# Designing a minibinder against 6-carboxy-5,6,7,8-tetrahydropterin synthase

The target is 6-carboxy-5,6,7,8-tetrahydropterin synthase from the Terrabacteria group.

Target sequence: MYQLVVQVSFCGAHFLRDYEGPCANLHGHNYRVEARVSGSQLDGSGMLVDFKRVKQLLEDIVCPFDHRVTNEVPPFDEMNPTAENMARFVYGRLTEAVRPLGLKVDSVGIWETEKYGAFYSPGE

Starting binder: SFEERMQEYANDIAFFRQELKKLQEKLAAAGEDEVAERAKIRRAIRYVKRIIALLLQHMQQEQEAEQQ

Predicted complex (target, then binder):
Amino acid sequence: MYQLVVQVSFCGAHFLRDYEGPCANLHGHNYRVEARVSGSQLDGSGMLVDFKRVKQLLEDIVCPFDHRVTNEVPPFDEMNPTAENMARFVYGRLTEAVRPLGLKVDSVGIWETEKYGAFYSPGE
Amino acid sequence: SFEERMQEYANDIAFFRQELKKLQEKLAAAGEDEVAERAKIRRAIRYVKRIIALLLQHMQQEQEAEQQ
């Protein structure tokens, strides 16, 4: 079993609805998105998959959020754009994107700062 | 505190102004035949300008509320 790690970045602003802390105010983040993708079959070049291909899939998924107020981009027009909710959303989209490649998404992480991130992986 | 919130607004505004500058430079460097890429960059510029305007608006509203 082999695992690749791919990271992309985007920036945007958000606020949390129905919340009384500082995150209720509009504020910006430079997000870092990390995906861990696995499989067991190497190709003829000895690669599980080209990193650039997975990177491009991940970039396509986050592109609608880039430079946006996240609360205005579905599904976050109907749920709070917490790091946890974003991680789960990206996980679901990337899972479908890599399925034709015979790959599994192990986890997706969303980092709102250099120190704080949330990871999503399904329970067994 | 009020002072900390004002500093946070200022920091975010500065961050997005720098993003705007990067996008404007990217647009200037893009070839005129790259129509789709240029359109994408122009949309990003519009979005960032809106974020800056919202941050400035919220900052001003909090300043006015503090003086009351």

All structures, and all gains, losses and ties described here, are computed estimates rather than measurements.

## The binder's two helices, from target Cys11 to Glu72

The first design makes the edit Arg50Met, and it scores below the starting binder, which serves as the template until a design surpasses it. Arg50, on the binder's second helix, forms a salt bridge with target Glu72. Methionine is also long but has no charge, and the model cannot place the edited binder with confidence. Losing the charge pair is the likely cost.

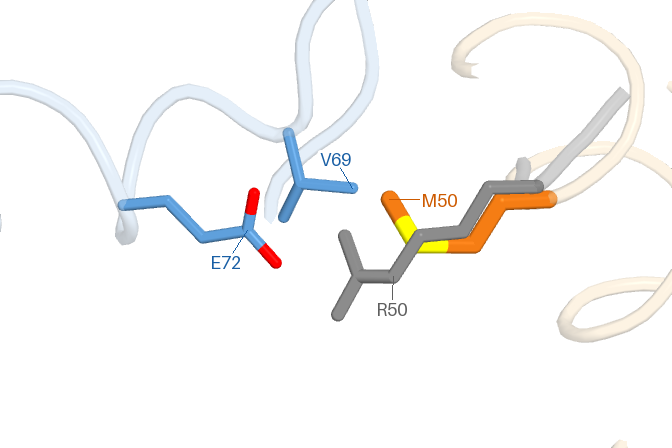
Arg50Met, with the old side chain in gray, the new one in orange, and target Val69 and Glu72 in blue. These views use one predicted model apiece and draw its polar contacts as dashes; the description keeps to bonds found in a majority of the models.

Combining Phe15Asp, Phe16Tyr and Glu19Tyr on the first helix is expected to give a much weaker binder. In the template, the two phenylalanines cover target strand residues: Phe15 lies on Cys11 and Asn30, and Phe16 on Gly12, Ala13 and Gly28. Binder Glu19 touches target Cys11 and hydrogen-bonds to His67. All three contacts are altered together, and no reliable complex emerges to show which matters most.

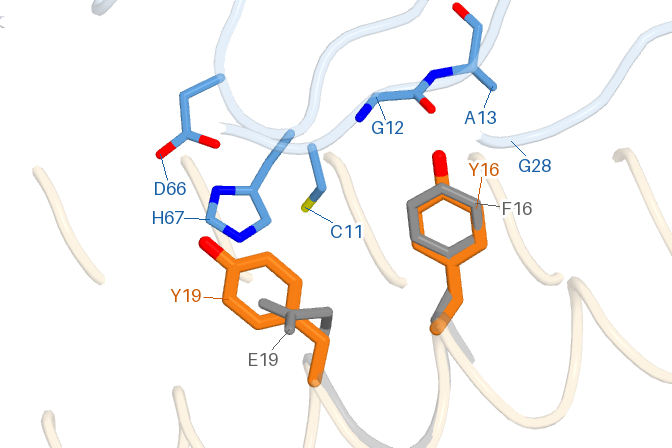
Phe16Tyr and Glu19Tyr, overlaid on the template's pose near target Cys11, Gly12, Ala13, Gly28 and His67.

With Leu23Val, Ile51Met and Leu55Met, the design is far inferior by the score. Binder Leu23 rests against target His67, Ile51 against Ala13 and Arg68, and Leu55 against Leu26. The replacements are all hydrophobic, yet the binder's position becomes uncertain, suggesting that side-chain shape matters at one or more of these sites.

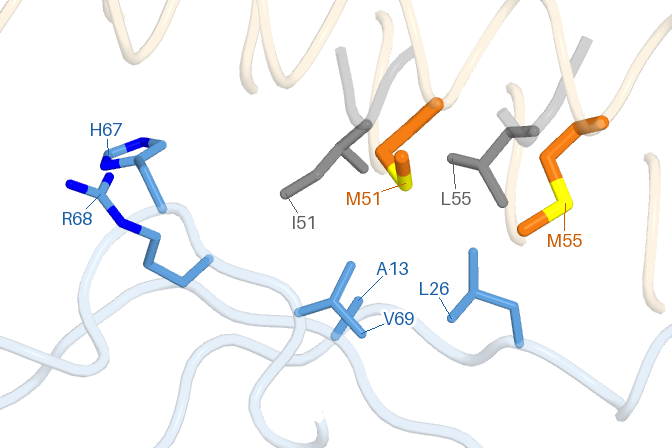
Ile51Met and Leu55Met beside target Ala13, Leu26 and Arg68.

Val48Lys alone makes the design far less likely to bind, by the model. Val48 sits on the second helix against His67, a target loop residue. There is no trustworthy structure for the lysine version, but a long, charged side chain probably fits poorly where a compact, nonpolar one meets the histidine.

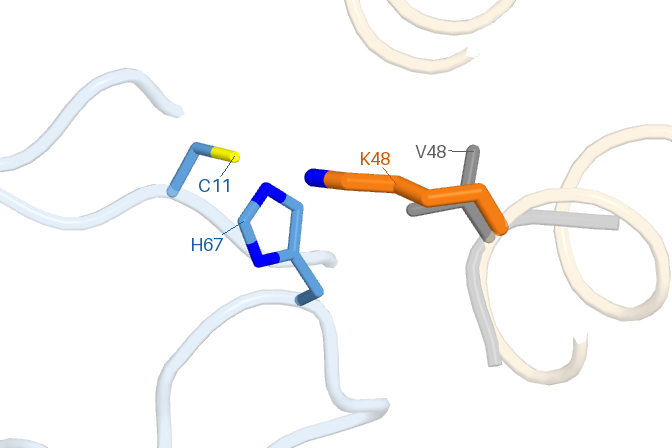
Val48Lys, overlaid on the template's pose near target Cys11 and His67.

A design carrying Phe15Val, Ala44His and Ile51Val scores far below the template. The valines shrink side chains that meet target Cys11 and Asn30 (position 15) and Ala13 and Arg68 (position 51), while histidine adds bulk where Ala44 grazes target His67. Either lost packing or crowding could be responsible, and the predicted complex is too uncertain to tell.

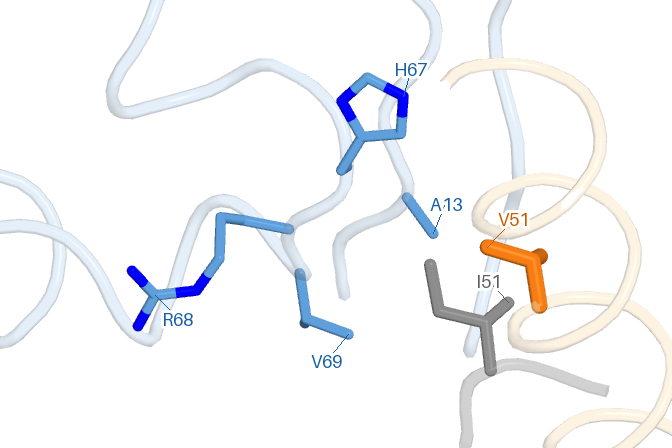
Ile51Val among target Ala13, His67, Arg68 and Val69.

## Around target Asn25 and Ala13

Glu62Ala scores above the starting binder and becomes the new template. Glu62, late in the second helix, only brushes target Asn25, and alanine makes no lasting contact. Meanwhile, binder Arg5 on the first helix gains a hydrogen bond to Asn25. Removing the glutamate may leave the arginine freer to reach this target loop.

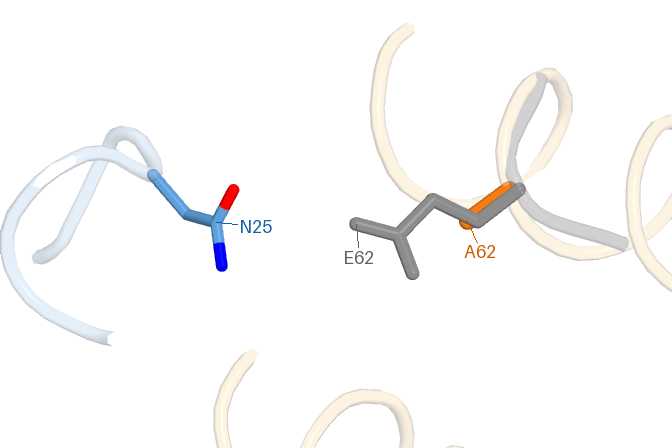
Glu62Ala near target Asn25.

Adding Leu23Lys, Tyr47Arg and Ile51Val yields what is expected to be a much weaker binder, with no dependable placement on the target. Binder Leu23 and Tyr47 lean on target His67, and Tyr47 and Ile51 on target Arg68. New positive charges near that arginine could be unfavorable, though the shorter side chain at 51 may also contribute.

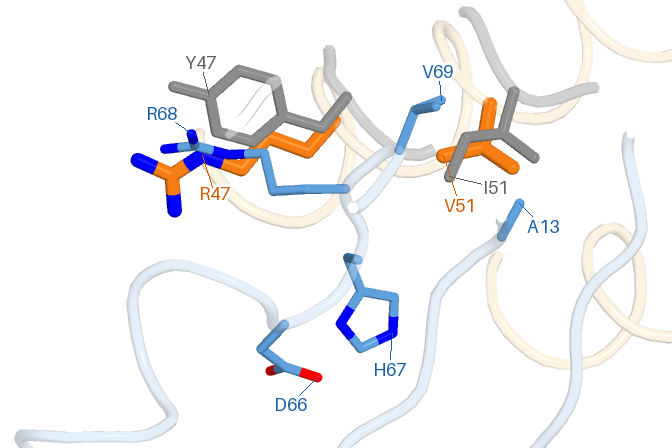
Ile51Val and Tyr47Arg beside target Ala13, His67 and Arg68.

Phe16Trp, Leu23Ala and Ile51Arg together are far inferior by the score. Binder Phe16 and Ile51 both touch target Ala13, so a larger ring and a long, charged side chain would converge on one small nonpolar patch. Alanine at 23 also has less reach toward target His67. These are plausible costs only, since the model settles on no clear binding mode.

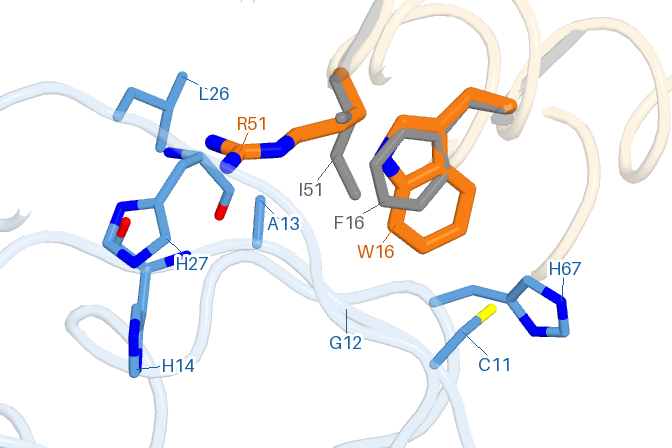
Phe16Trp and Ile51Arg, overlaid on the template's pose near target Gly12, Ala13, His14 and Leu26.

The edits Arg5Gln, Lys40Glu and Ile51Thr leave the design much less likely to bind, by the model. In the template, Arg5 hydrogen-bonds to target Asn25, Lys40 skims target Cys63, and Ile51 meets target Ala13 and Arg68. Threonine keeps isoleucine's branching but is smaller and polar, which may spoil that packing. Without a credible complex, the three effects cannot be separated.

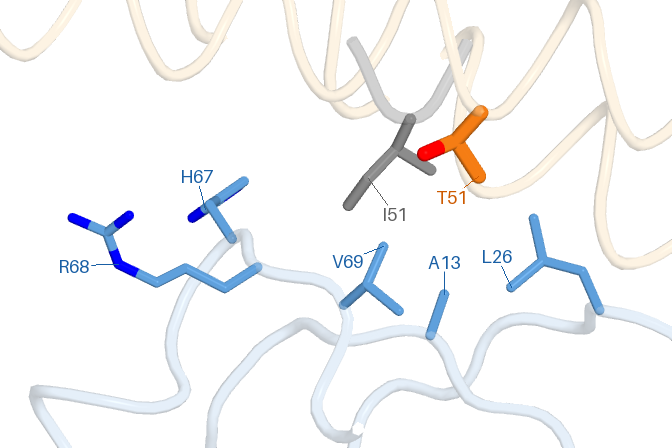
Ile51Thr among target Ala13, Leu26, Arg68 and Val69.

## The target stretch from Pro22 to Asn30

Phe15Leu is expected to make a stronger binder, and it is carried forward. Phenylalanine lies against target Cys11 and Asn30, whereas leucine only just reaches Asn30. Elsewhere, binder Glu19 and Ala44 gain packing against target His67. The smaller side chain may let both helices settle better, trading a local contact for a closer fit overall.

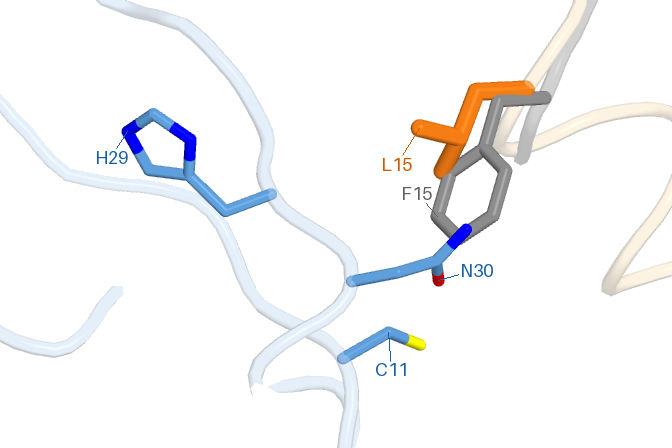
Phe15Leu beside target Cys11, His29 and Asn30.

On this template, His58Glu scores far lower. His58, on the second helix, rests on target Leu26, and with glutamate there the binder's placement is unresolved. A carboxylate is a poor partner for leucine, so the template in its present form may depend on that packing, though the contacts alone do not explain so large a drop.

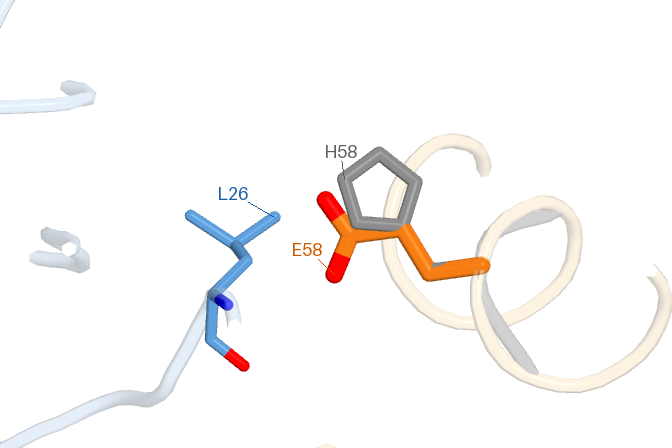
His58Glu, overlaid on the template's pose near target Leu26.

The design with Glu8Gln, Asp12Ser and Gln18Ala is superior by the score, and all three edits enter the template. Where Glu8 hardly reaches target Pro22, the neutral Gln8 hydrogen-bonds to its backbone and nestles against both Pro22 and His27. An amide can donate a hydrogen bond to a backbone carbonyl, which a carboxylate cannot. Ser12 keeps the aspartate's contact with target His27 and its bond to the Gly28 backbone, and position 18 stays off the interface.

Nearby, binder Tyr9, Leu15 and Phe16 gain contacts with target Asn25, His29 and Cys11, respectively, while Arg5 loses its hydrogen bond to Asn25. Gln8 shows the clearest change, but the gain belongs to the edits as a group.

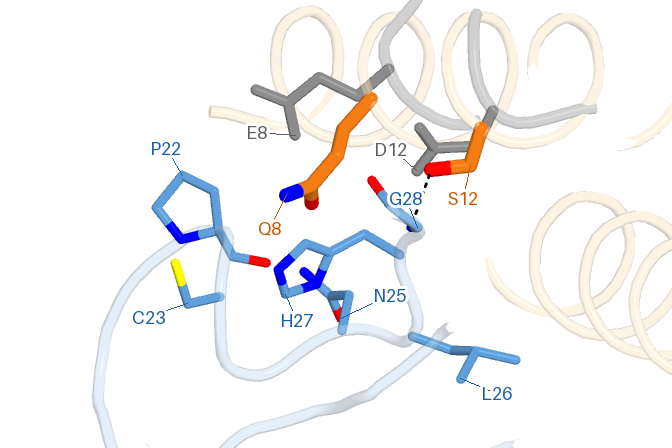
Asp12Ser and Glu8Gln beside target Pro22, His27 and Gly28.

## The target's His67 loop and its surroundings

Ala44Gly, Tyr47Asn and His58Glu together make the design more likely to bind, by the model, and it takes over as the template. Gly44 has only a glancing contact with target His67, where alanine packed. Asn47 keeps tyrosine's contact with His67 but gives up target Arg68. Glu58 merely skirts target Asn25 and Leu26.

These thinner contacts do not explain the gain. His58Glu scored far lower on its own in an earlier template, so its effect appears to depend on the rest of the binder.

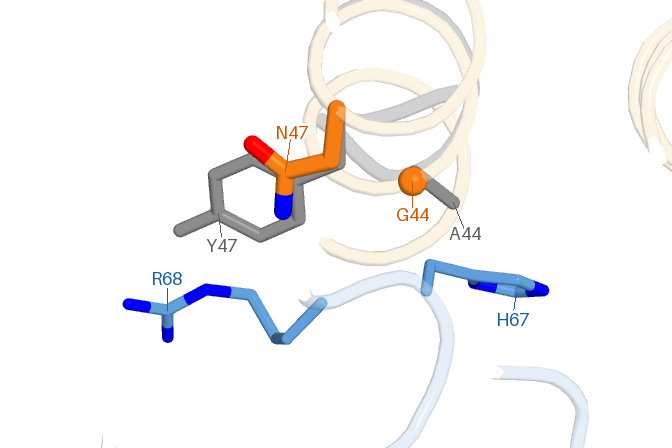
Tyr47Asn and Ala44Gly beside target His67 and Arg68.

Combining Tyr9Phe, Phe16Gly and Ile51His gives a design that scores far below the template. Tyr9, which meets target Asn25, loses only a hydroxyl. Glycine at 16 removes the whole ring covering target Cys11, Gly12, Ala13 and Gly28, and histidine puts a polar ring where Ile51 meets target Ala13, Arg68 and Val69. The latter two seem the likelier causes, although no convincing complex is available to check.

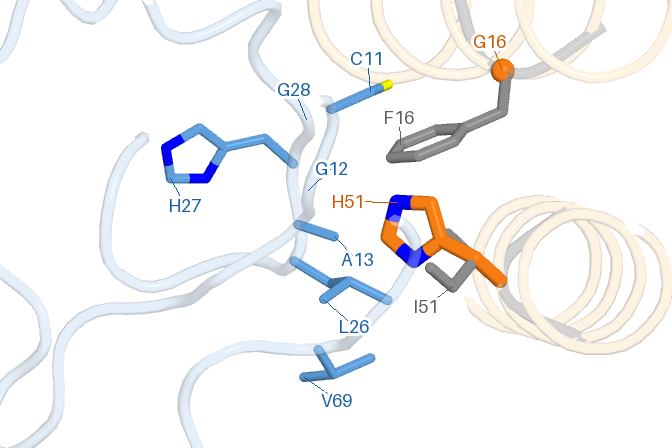
Phe16Gly and Ile51His, overlaid on the template's pose near target Cys11, Gly12, Ala13, Gly28 and Val69.

Lys26Glu scores about level with the template and is not kept. Neither side chain at this first-helix position holds a contact with the target, which probably explains why reversing the charge matters so little.

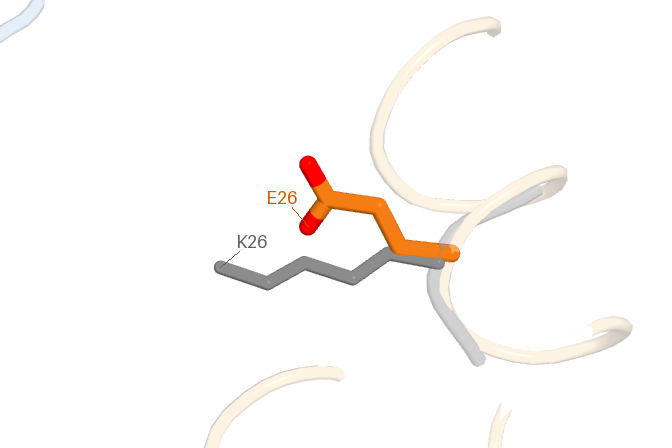
Lys26Glu, with no target residue close enough to be drawn.

## Contacts with target Asn25, Leu26 and Asn30

Arg5Gln, now alone, leaves the score essentially unchanged, and the template retains arginine. In this template Arg5 again hydrogen-bonds to target Asn25, while glutamine touches that residue without the bond. The bond therefore seems dispensable here, which hints that the earlier drop with Arg5Gln came from Lys40Glu or Ile51Thr.

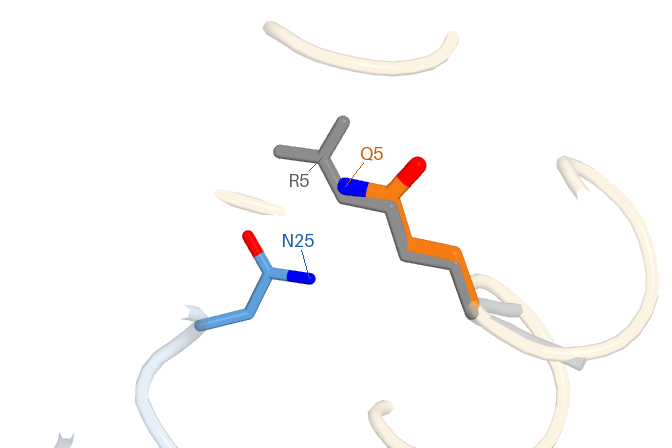
Arg5Gln beside target Asn25.

With Glu58Gln, the design is about as likely to bind as the template, by the model, so glutamate stays. The neutral glutamine settles against target Leu26, whereas glutamate makes only light contact with Asn25 and Leu26. Restoring this packing brings no clear benefit, suggesting that the present template relies little on position 58.

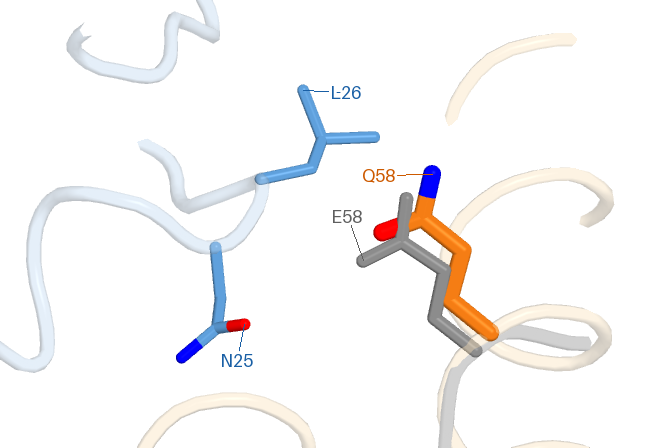
Glu58Gln beside target Asn25 and Leu26.

The reversal Leu15Phe is inferior by the score. Leucine contacts target His29 and Asn30, and phenylalanine adds Cys11 and Gly28. However, binder Gln8 and Ser12 both lose their packing against target His27, and Ser12 loses its bond to the Gly28 backbone. As in the earlier comparison at this position, the larger ring seems to gain its contacts at the expense of others.

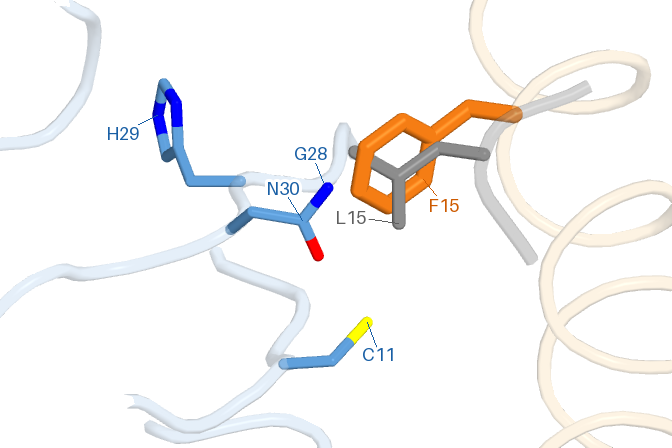
Leu15Phe among target Cys11, Gly28, His29 and Asn30.

Leu55Arg is expected to produce a far weaker binder. Leu55 on the second helix makes a hydrophobic contact with target Leu26. Arginine would bring a charge into that leucine pairing, a probable reason why the model no longer finds a well-defined complex.

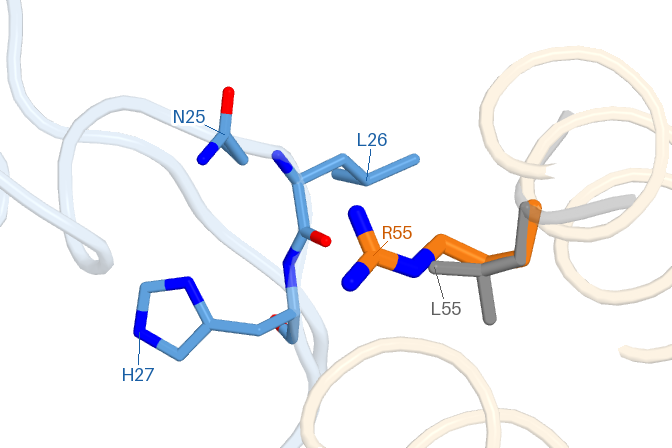
Leu55Arg, overlaid on the template's pose near target Asn25, Leu26 and His27.

## The whole interface

The best design is the template carrying Glu8Gln, Asp12Ser, Phe15Leu, Gln18Ala, Ala44Gly, Tyr47Asn, His58Glu and Glu62Ala. It scores far above the starting binder, and its interface is predicted with confidence.

Final sequence: SFEERMQQYANSIALFRAELKKLQEKLAAAGEDEVAERAKIRRGIRNVKRIIALLLQEMQQAQEAEQQ

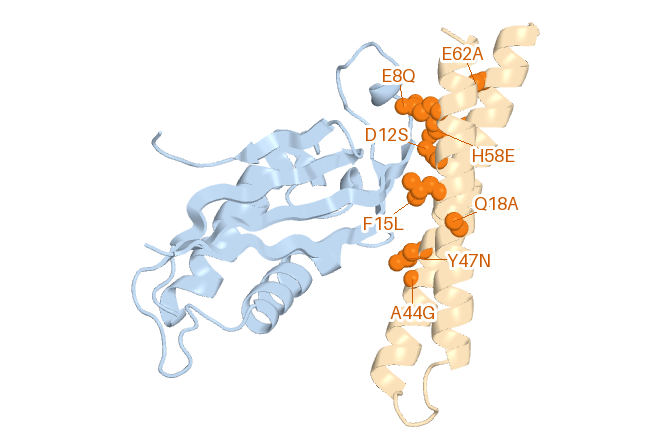
The final complex, with the target in pale blue, the binder in pale orange, and side chains that differ from the start as orange spheres.

The predictions favor a binder with a hydrophobic center: Phe16 over target Cys11, Gly12, Ala13 and Gly28; Ile51 against target Ala13, Arg68 and Val69; Leu23 and Val48 on target His67; and Leu54 and Leu55 on target Leu26. Single edits argue against long, positively charged side chains at 48 and 55. Every design that alters 16, 23 or 51 scores far lower, although none of those positions is changed alone.

Around that center, the predictions favor binder Arg50 paired with target Glu72, leucine over phenylalanine at 15, and alanine over glutamate at 62. The best design also uses neutral Gln8 and Ser12 to hydrogen-bond to the target backbone at Pro22 and Gly28, and keeps Glu19 bonded to target His67. Binder positions 5 and 26 tolerate the single edits tried, while the effect of glutamate at 58 depends on context. The changes to avoid, by these predictions, are adding charge to the hydrophobic center, removing the salt bridge, and adding bulk that displaces neighboring contacts.